# Shaping a nanobody against an ABC transporter substrate-binding protein

The starting design was a 113-residue nanobody set against a helical face of its target, an ABC transporter substrate-binding protein from Nitrospiraceae. Every structure and binding effect described here was computed, not measured.

Target sequence: MVVVKSTIDEVIRLVTDEQLKSPEQLSHRRQLLEEAIGKHFDFEEMAKRSLAAHWKGRKRADHEKFVNLFQSLLSKTYAGKIENYSGETVNYLKERLKDGYAEVQTTIVSPKTEITLDYRLLVKDDNWQVYDVVVDGVSLVKNYRVQFDRIIRDSSYEELVKTLREKSEEITAP

Starting nanobody: QVQLQESGGGLVQPGGSLRLSCAASGIILFRFPTGWYRQAPGKERELVAYIYTGGGTEYAESVEGRFTISRDNVKNTLYLQMNSLKPEDTAMYYCRDAMSNSWGQGTQVTVSS

Folding the sequences together gives this model.
Amino acid sequence: MVVVKSTIDEVIRLVTDEQLKSPEQLSHRRQLLEEAIGKHFDFEEMAKRSLAAHWKGRKRADHEKFVNLFQSLLSKTYAGKIENYSGETVNYLKERLKDGYAEVQTTIVSPKTEITLDYRLLVKDDNWQVYDVVVDGVSLVKNYRVQFDRIIRDSSYEELVKTLREKSEEITAP
Amino acid sequence: QVQLQESGGGLVQPGGSLRLSCAASGIILFRFPTGWYRQAPGKERELVAYIYTGGGTEYAESVEGRFTISRDNVKNTLYLQMNSLKPEDTAMYYCRDAMSNSWGQGTQVTVSS
């Protein structure tokens, strides 16, 4: 819970900082947001789980390139949503730990909406890191796994990589 | 406000060379993958060359062996060295990082036949 709460608190601090709201500071704020989120997110684990069986047997260089593209996809997809924060209340409901895994259940509440965000974490070398987020019951990892598998089976892994480089907006998010 | 600015285009004869530059301000350019794209009149924009944050590169088949993408992290600048230019390389050239949702003005490259 400490990792999730500290990350959310820093993100809220960054998006509500009046010194970062000017148009000339927009890109700087996005970099600060990416740094704050990236500190506690395991993008390699998320990418590995999103490729599933297609991850195995590929060279390390291919893994590194894919993780790079996957992180960019997530950052590009969610930067606007994070920056549209408008004072919603974040509730921390419960935490479960078992066998090096954790789940932190939260809600984001406004007068009109309530969204459930469940964070799934694992520990590596005494560092807890997020490897999946479940948005109103829909896993980010599973959502991307379905789409990536379809592209690879219908075309190729190389076509997936080309899509991520050139047409990432065709990959949908929950 | 404007994060990336392309320069170095011009008119050149077939077989000639040009070096394009993409200077970034207000951001650290190489925190995400970055690439060069081009758009000829009446055609769709296409990827020409791509550099990953770790330094790995990829090229469009039509330019492989002739073009070289590189970066200077100290100057926060992306480069495209274009050798053995052909008339079909005539296009507006753009640089873009993976986080951008917009395009700059670009720099025109014209290879006269």
């Amino acid at each position: 819970m400490v990792v999730v709460k500290s990350t959310i608190d820093e993100v809220i601090r960054l998006v509500t900082d009046e010194q970062l709201k000017s148009p000339e500071q927009l890109s700087h704020r996005r970099q600060l947001l990416e740094e704050a989120i990236g500190k506690h997110f395991d993008f390699e684990e998320m990418a590995k789980r999103s490729l599933a069986a297609h991850w195995k047997g590929r060279k390390r260089a291919d893994h590194e390139k894919f993780v790079n593209l996957f992180q960019s996809l997530l950052s590009k997809t969610y930067a606007g949503k994070i920056e549209n924060y408008s004072g919603e209340t974040v509730n921390y409901l419960k935490e479960r730990l078992k066998d090096g895994y954790a789940e932190v259940q939260t809600t984001i509440v406004s007068p009109k909406t309530e969204i459930t965000l469940d964070y799934r974490l694992l520990v590596k070398d005494d560092n807890w890191q997020v490897y999946d987020v479940v948005v109103d019951g829909v896993s980010l990892v599973k959502n991307y796994r379905v789409q990536f598998d379809r592209i690879i089976r219908d075309s190729s892994y190389e076509e997936l990589v080309k899509t991520l480089r050139e047409k990432s907006e065709e990959i949908t998010a929950p | 406000q404007v994060q990336l600015q392309e320069s170095g285009g011009g008119l050149v004869q077939p077989g000639g060379s040009l070096r394009l530059s993409c200077a970034a301000s207000g951001i650290i350019l190489f925190r995400f993958p970055t690439g060069w794209y081009r758009q000829a009149p009446g055609k769709e924009r296409e990827l020409v060359a791509y550099i990953y944050t770790g330094g790995g590169t990829e090229y469009a088949e039509s330019v492989e062996g002739r073009f070289t993408i590189s970066r200077d992290n100290v100057k926060n600048t992306l480069y495209l060295q274009m050798n053995s230019l052909k008339p079909e390389d005539t296009a507006m050239y753009y640089c873009r990082d993976a986080m951008s949702n917009s395009w700059g003005q670009g720099t025109q490259v014209t290879v006269s036949s």

Residues are numbered sequentially along each chain, not by an antibody scheme.

In the binder's first loop, CDR1, I27 and I28 lay against target S27 and Q31, and R31 formed salt bridges with target E34 and E35. Binder F32 and P33 extended the contact toward target N68, S72 and S75. In CDR2, Y50, Y52 and T53 covered target K65, N68, L69 and R165, while binder E58 paired with the positive charges of that patch. Framework residues Y37 and L47 met the target around R165 and E166, and M99 of CDR3 rested on target S75 and K76.

Each trial altered the best design so far, called the reference, and was compared with it.

## The CDR2 loop

Trial 1 assessed Y to H at position 52 of the binder, and the variant was predicted to fall far short of the reference. The tyrosine had lain across target K65, N68 and L69, whereas with histidine the binder could not be placed reliably. The smaller, more polar ring probably covered the leucine and the lysine's hydrocarbon stem less well. Y52 stayed.

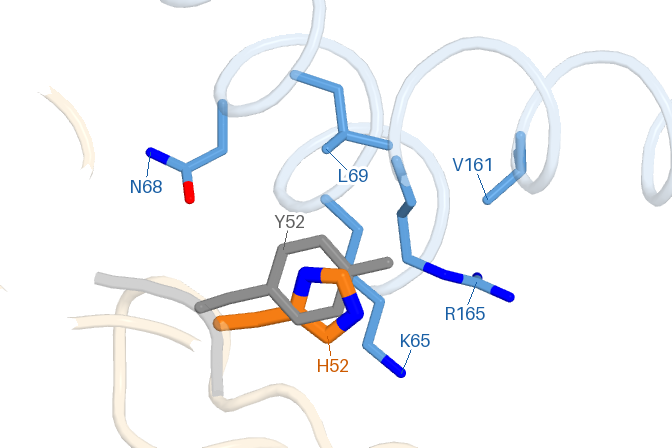
Y to H at position 52, laid onto the reference pose near target K65, N68, L69 and R165, with the old side chain gray, the new one orange and target residues blue. In every panel, a dashed line is a polar contact in that particular model; the discussion ignores those that don't recur across predictions.

In trial 2, the predicted effect on affinity of G to S at position 54 was beneficial. Neither residue held a steady contact with the target, but hydrogen bonds appeared elsewhere, from the backbone of binder L47 to target E166 and from binder Y52 to target R165. Serine allows fewer backbone conformations than glycine, so it may have steadied CDR2. This variant became the reference.

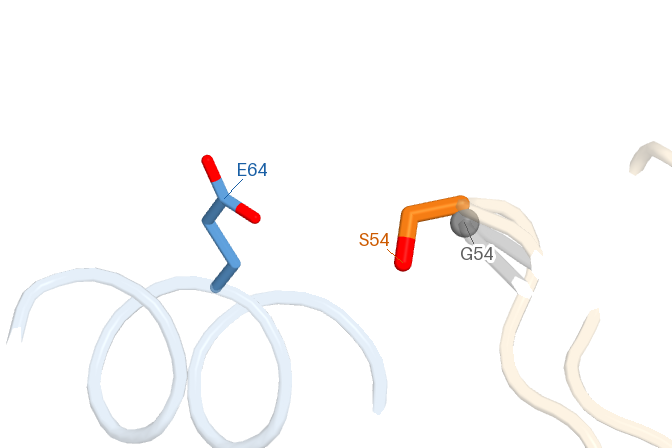
G to S at position 54, shown with target E64.

## CDR3 and its neighbouring loops

Following F to S at position 32 and M to Q at position 99 in trial 3, the complex showed greatly impaired binding in the prediction. In the reference, binder F32 leaned on target E34, and binder M99 on target S75 and K76. The variant had no dependable bound arrangement. Both changes replaced a hydrophobic side chain with a polar one, which may have cost packing, but their effects could not be separated. Neither was kept.

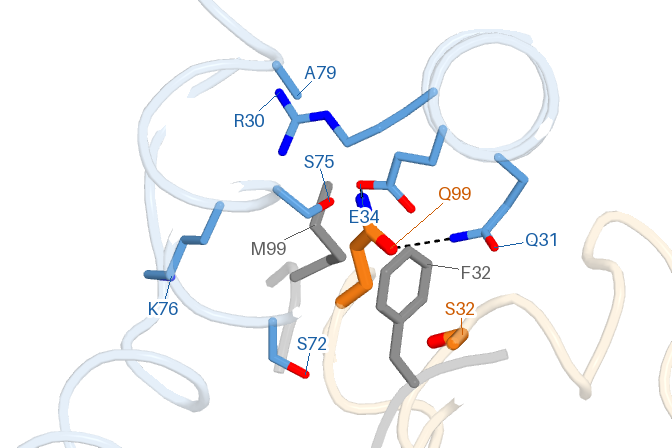
F to S at position 32 and M to Q at position 99, with target E34, S72, S75 and K76.

Given N to F at position 101 in trial 4, predicted binding dropped sharply. This CDR3 asparagine had only grazed target R30 and K76, yet replacing it left the binder's position uncertain. So light a contact does not explain the loss, although a bulky, nonpolar ring may have suited those charged neighbours poorly. N101 was retained.

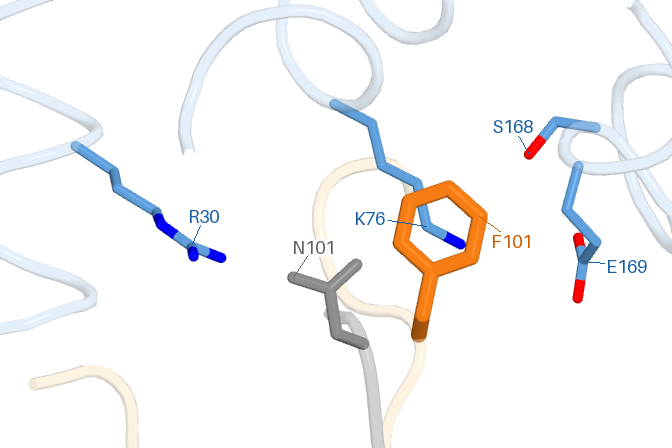
N to F at position 101, laid onto the reference pose beside target R30, K76, S168 and E169.

Trial 5 combined Y to S at position 50 with M to E at position 99, and the verdict was a large predicted loss. Binder Y50 had covered target L69 and R165, and binder M99 had met target S75 and K76; no convincing complex emerged without them. Glutamate might in principle have paired with the lysine, but any such attraction did not rescue this combination, which was discarded.

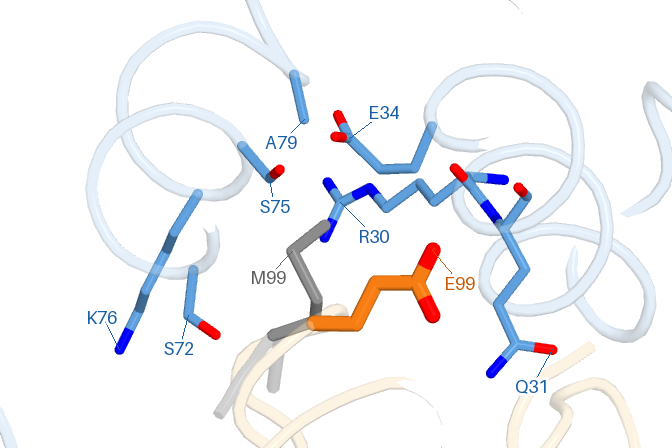
M to E at position 99, laid onto the reference pose near target R30, E34, S75 and K76.

## CDR2 against target K65, N68, L69 and R165

Trial 6 assessed T to N at position 53 together with E to D at position 58, and the binder was predicted to perform much like the reference. Binder N53 kept the packing and backbone hydrogen bond to target N68 but lost threonine's side-chain bond. Binder D58 preserved the salt bridges to target K65 and R165. Elsewhere, binder S54 and T57 gained hydrogen bonds to the target while binder G26 and L47 lost theirs. The exchanges appeared to balance, and the reference stood.

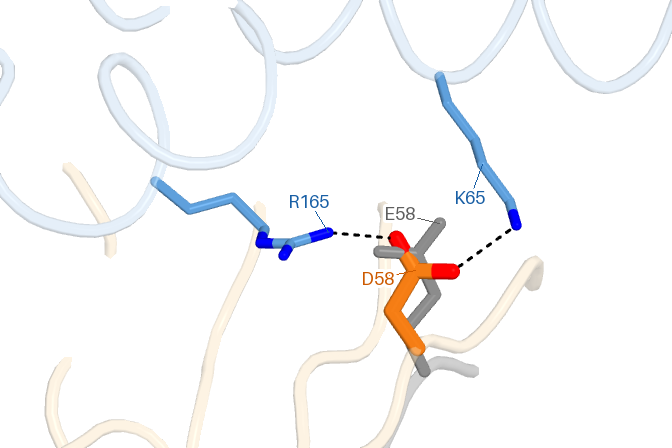
E to D at position 58 in trial 6, with target K65 and R165.

In trial 7, E to D at position 58 alone had a beneficial effect on computed affinity. Aspartate still bridged to target K65 and R165, although binder Y52 lost its hydrogen bond to that arginine. Being one methylene shorter, aspartate may have delivered the same charge with less flexibility to give up on binding. The result also suggested that asparagine at position 53 had cancelled this benefit in trial 6. The variant, carrying S54 and D58, became the reference.

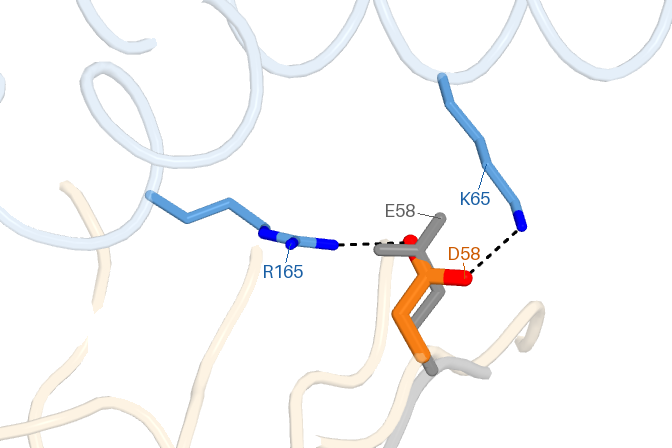
E to D at position 58 in trial 7, with target K65 and R165.

Following Y to S at position 50 alone in trial 8, modelled binding was severely impaired. The ring that had rested on target L69 and R165 was gone, and no trustworthy placement remained. Serine keeps a hydroxyl but probably lacked the reach and surface to take over. This change would have been enough to account for trial 5, leaving the effect of glutamate at position 99 unknown. Y50 stayed.

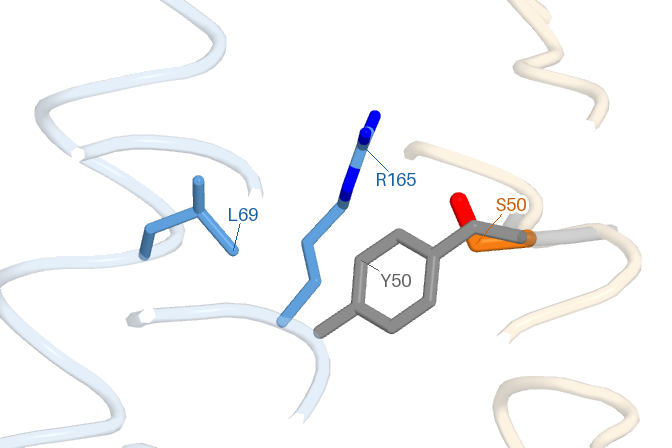
Y to S at position 50, laid onto the reference pose beside target L69 and R165.

Given Y to W at position 52 in trial 9, predicted binding dropped. Tryptophan still covered target K65, N68 and L69, and CDR1 gained some contacts. However, binder D58 lost its salt bridge to target R165, binder Y37 lost its hydrogen bond to that residue's backbone, and binder L47 no longer packed against target E166. The larger ring may have shifted the binder at the expense of this neighbouring patch. The tyrosine was kept.

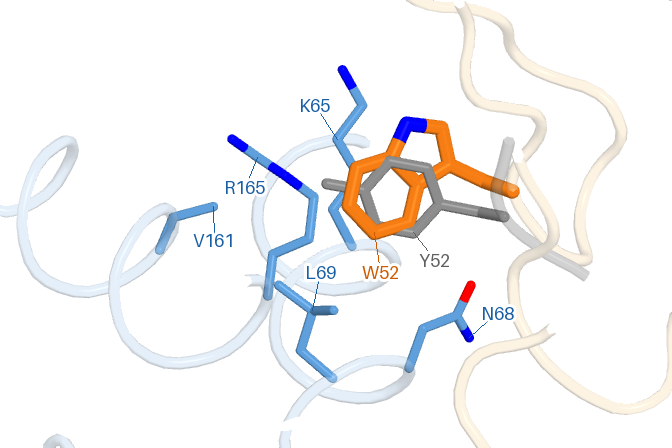
Y to W at position 52, among target K65, N68, L69, V161 and R165.

## Across the three loops

Trial 10 paired G to H at position 26 with R to H at position 31, both in CDR1, and the verdict was a heavy predicted loss. Binder G26 had only brushed target S27 and H28, while binder R31 had lain along target Q31 and formed a salt bridge with target E35. The variant's placement was unresolved. Histidine is shorter than arginine and mostly uncharged, yet much bulkier than glycine, so lost charge pairing or a strained loop could have been responsible. Neither change was kept.

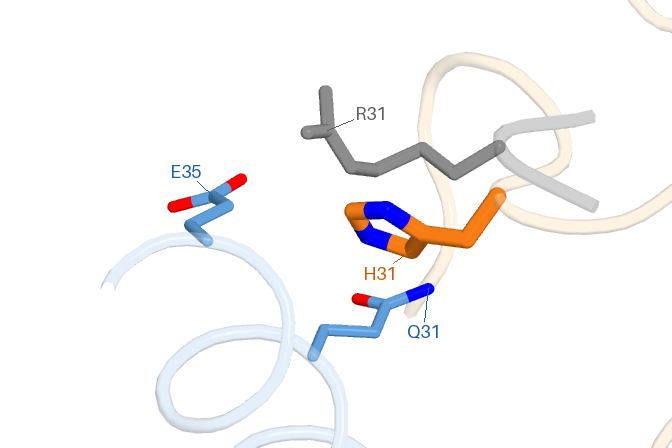
R to H at position 31, laid onto the reference pose near target Q31 and E35.

Trial 11 assessed Y to T at position 50, and the binder was expected to underperform the reference by a wide margin. It adopted a different pose, with the threonine against target V138 instead of L69 and R165. Together with the serine result, this suggested that a small hydroxyl-bearing residue could not replace the ring in seating CDR2. The reference was unchanged.

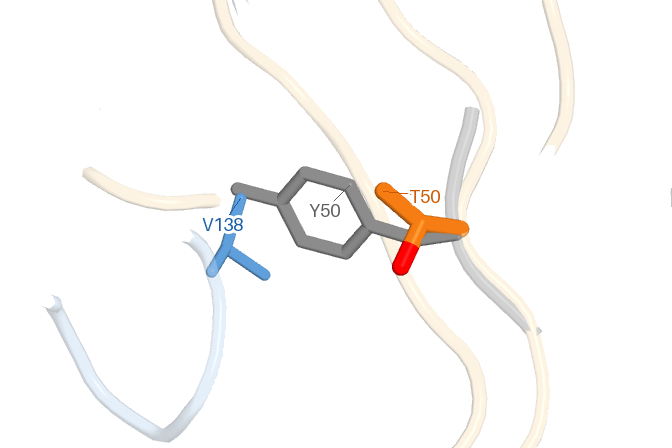
Y to T at position 50, with the reference binder laid onto the variant's pose near target V138.

In trial 12, F to Y at position 32 with N to R at position 101 had essentially no expected effect on affinity. Binder Y32 kept the contact with target E34 and added a hydrogen bond to it. Binder N101 had been hydrogen-bonded to target K76 in this reference; arginine lay against that lysine and bonded to its backbone. Meanwhile, binder R31 switched its salt bridge from target E35 to E34, and binder I27 lost its packing against target S27. Gains and losses seemed to offset, and the pair was not carried forward.

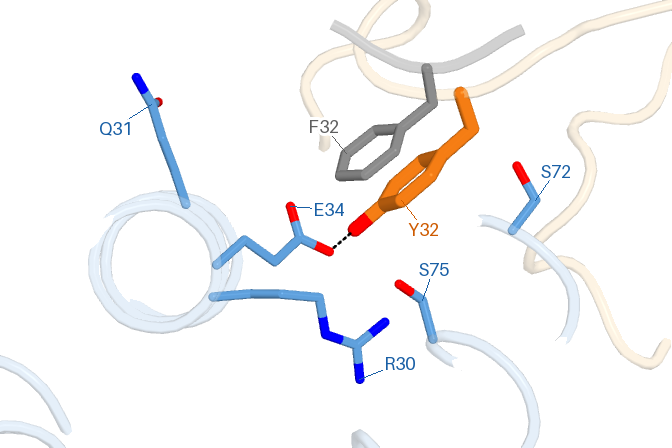
F to Y at position 32, with target R30, Q31, E34, S72 and S75.

Following Y to N at position 52 in trial 13, the complex showed much weaker predicted binding. Without the ring over target K65, N68 and L69, no binding mode could be assigned with confidence. Histidine and asparagine had now both been very costly and tryptophan less so, implying a need for a broad aromatic surface of about tyrosine's size. Y52 again stayed.

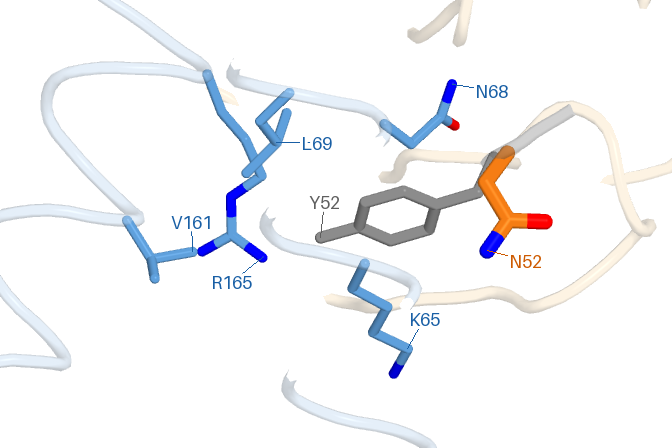
Y to N at position 52, laid onto the reference pose near target K65, N68, L69 and R165.

Given A to K at position 98 in trial 14, computed binding fell steeply. This CDR3 alanine had made only glancing contact with target S72 and K76, and the lysine variant found no well-defined position. A long, positive side chain may have been crowded there or repelled by target K76. Alanine was retained.

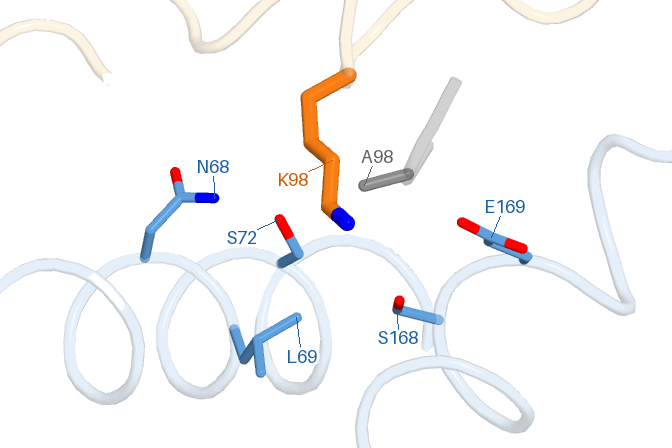
A to K at position 98, with target N68, L69, S72, S168 and E169.

Trial 15 joined F to Y at position 32 with T to Q at position 53, and the verdict was a large predicted gain. Binder Y32 again added a hydrogen bond to target E34. Where threonine had engaged only target N68, the longer glutamine bonded to that residue's backbone and also reached target S72, a helical turn away. Binder R31 gained packing and a salt bridge with target E34, although binder Y37 lost its bond to the backbone of target R165. Better-placed polar groups offered a plausible explanation, but neither change was tested alone, so the credit belonged to the pair. Both entered the reference.

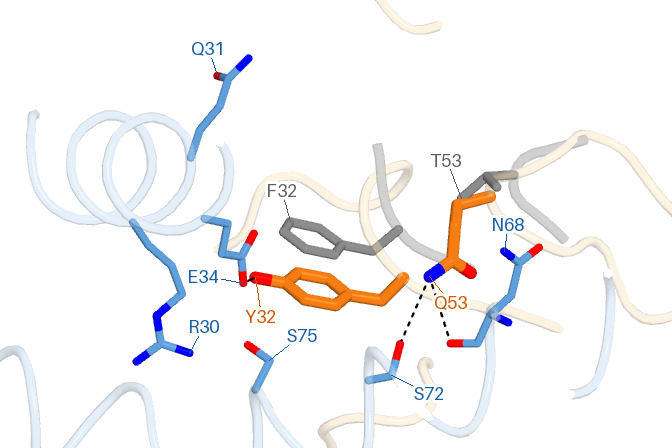
F to Y at position 32 and T to Q at position 53, with target E34, N68, S72 and S75.

Trial 16 assessed M to F at position 99, and the binder was predicted to underperform the reference. Methionine had lain along target S72, S75 and K76; phenylalanine kept the latter contacts but exchanged target S72 for R30. Binder P33 also lost its packing against target N68, and binder S100 its backbone hydrogen bond to target K76. The rigid ring probably followed the helix less closely than the flexible methionine, which was kept.

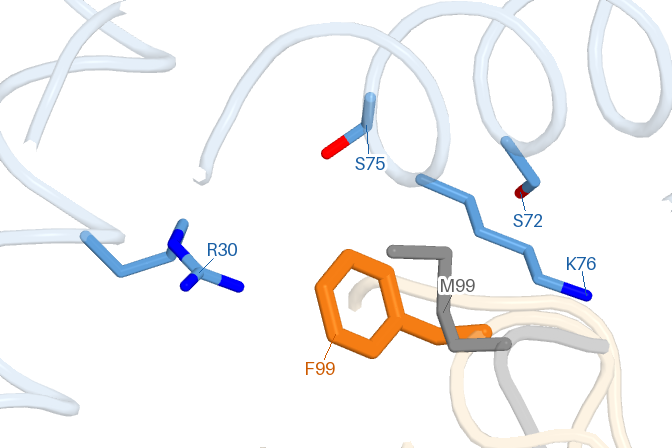
M to F at position 99, with target R30, S72, S75 and K76.

## The whole interface

The best design overall came from trial 15, with a confidently modelled interface and far better predicted binding than the start. It carried F to Y at position 32, T to Q at position 53, G to S at position 54 and E to D at position 58.

Final nanobody: QVQLQESGGGLVQPGGSLRLSCAASGIILFRYPTGWYRQAPGKERELVAYIYQSGGTDYAESVEGRFTISRDNVKNTLYLQMNSLKPEDTAMYYCRDAMSNSWGQGTQVTVSS

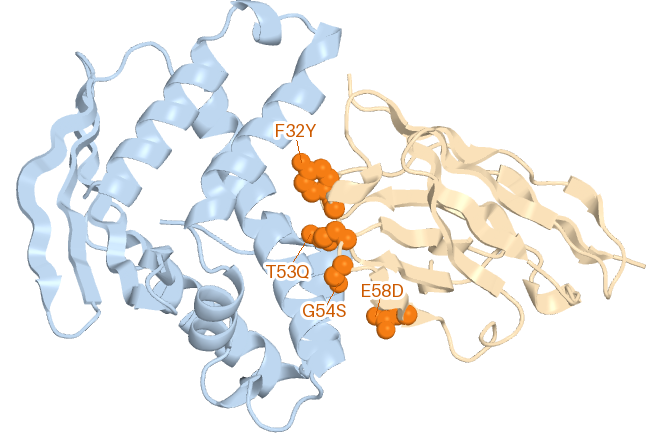
The whole final complex, with the target pale blue, the binder pale orange and the side chains that differ from the start as orange spheres.

Against this target, the predictions favored tyrosines at binder positions 50 and 52, over the patch formed by target K65, N68, L69 and R165. Around them, they favored polar side chains of suitable length: aspartate at binder position 58 for target K65 and R165, and serine at 54, which bonded to target N68 in the final model. Glutamine at binder position 53 and tyrosine at 32 were favored together, the former spanning target N68 and S72 and the latter bonding to target E34. The preferred design also kept a positive R31 facing target E34 and E35, a flexible, hydrophobic M99 along target S72, S75 and K76, and a polar N101 beside target K76.

The changes to avoid in the binder, by the same predictions, were small side chains at 50, smaller or larger replacements for tyrosine at 52, lysine at 98, and phenylalanine at 99 or 101. Histidines at 26 and 31, and serine at 32 with glutamine at 99, were disfavored as pairs.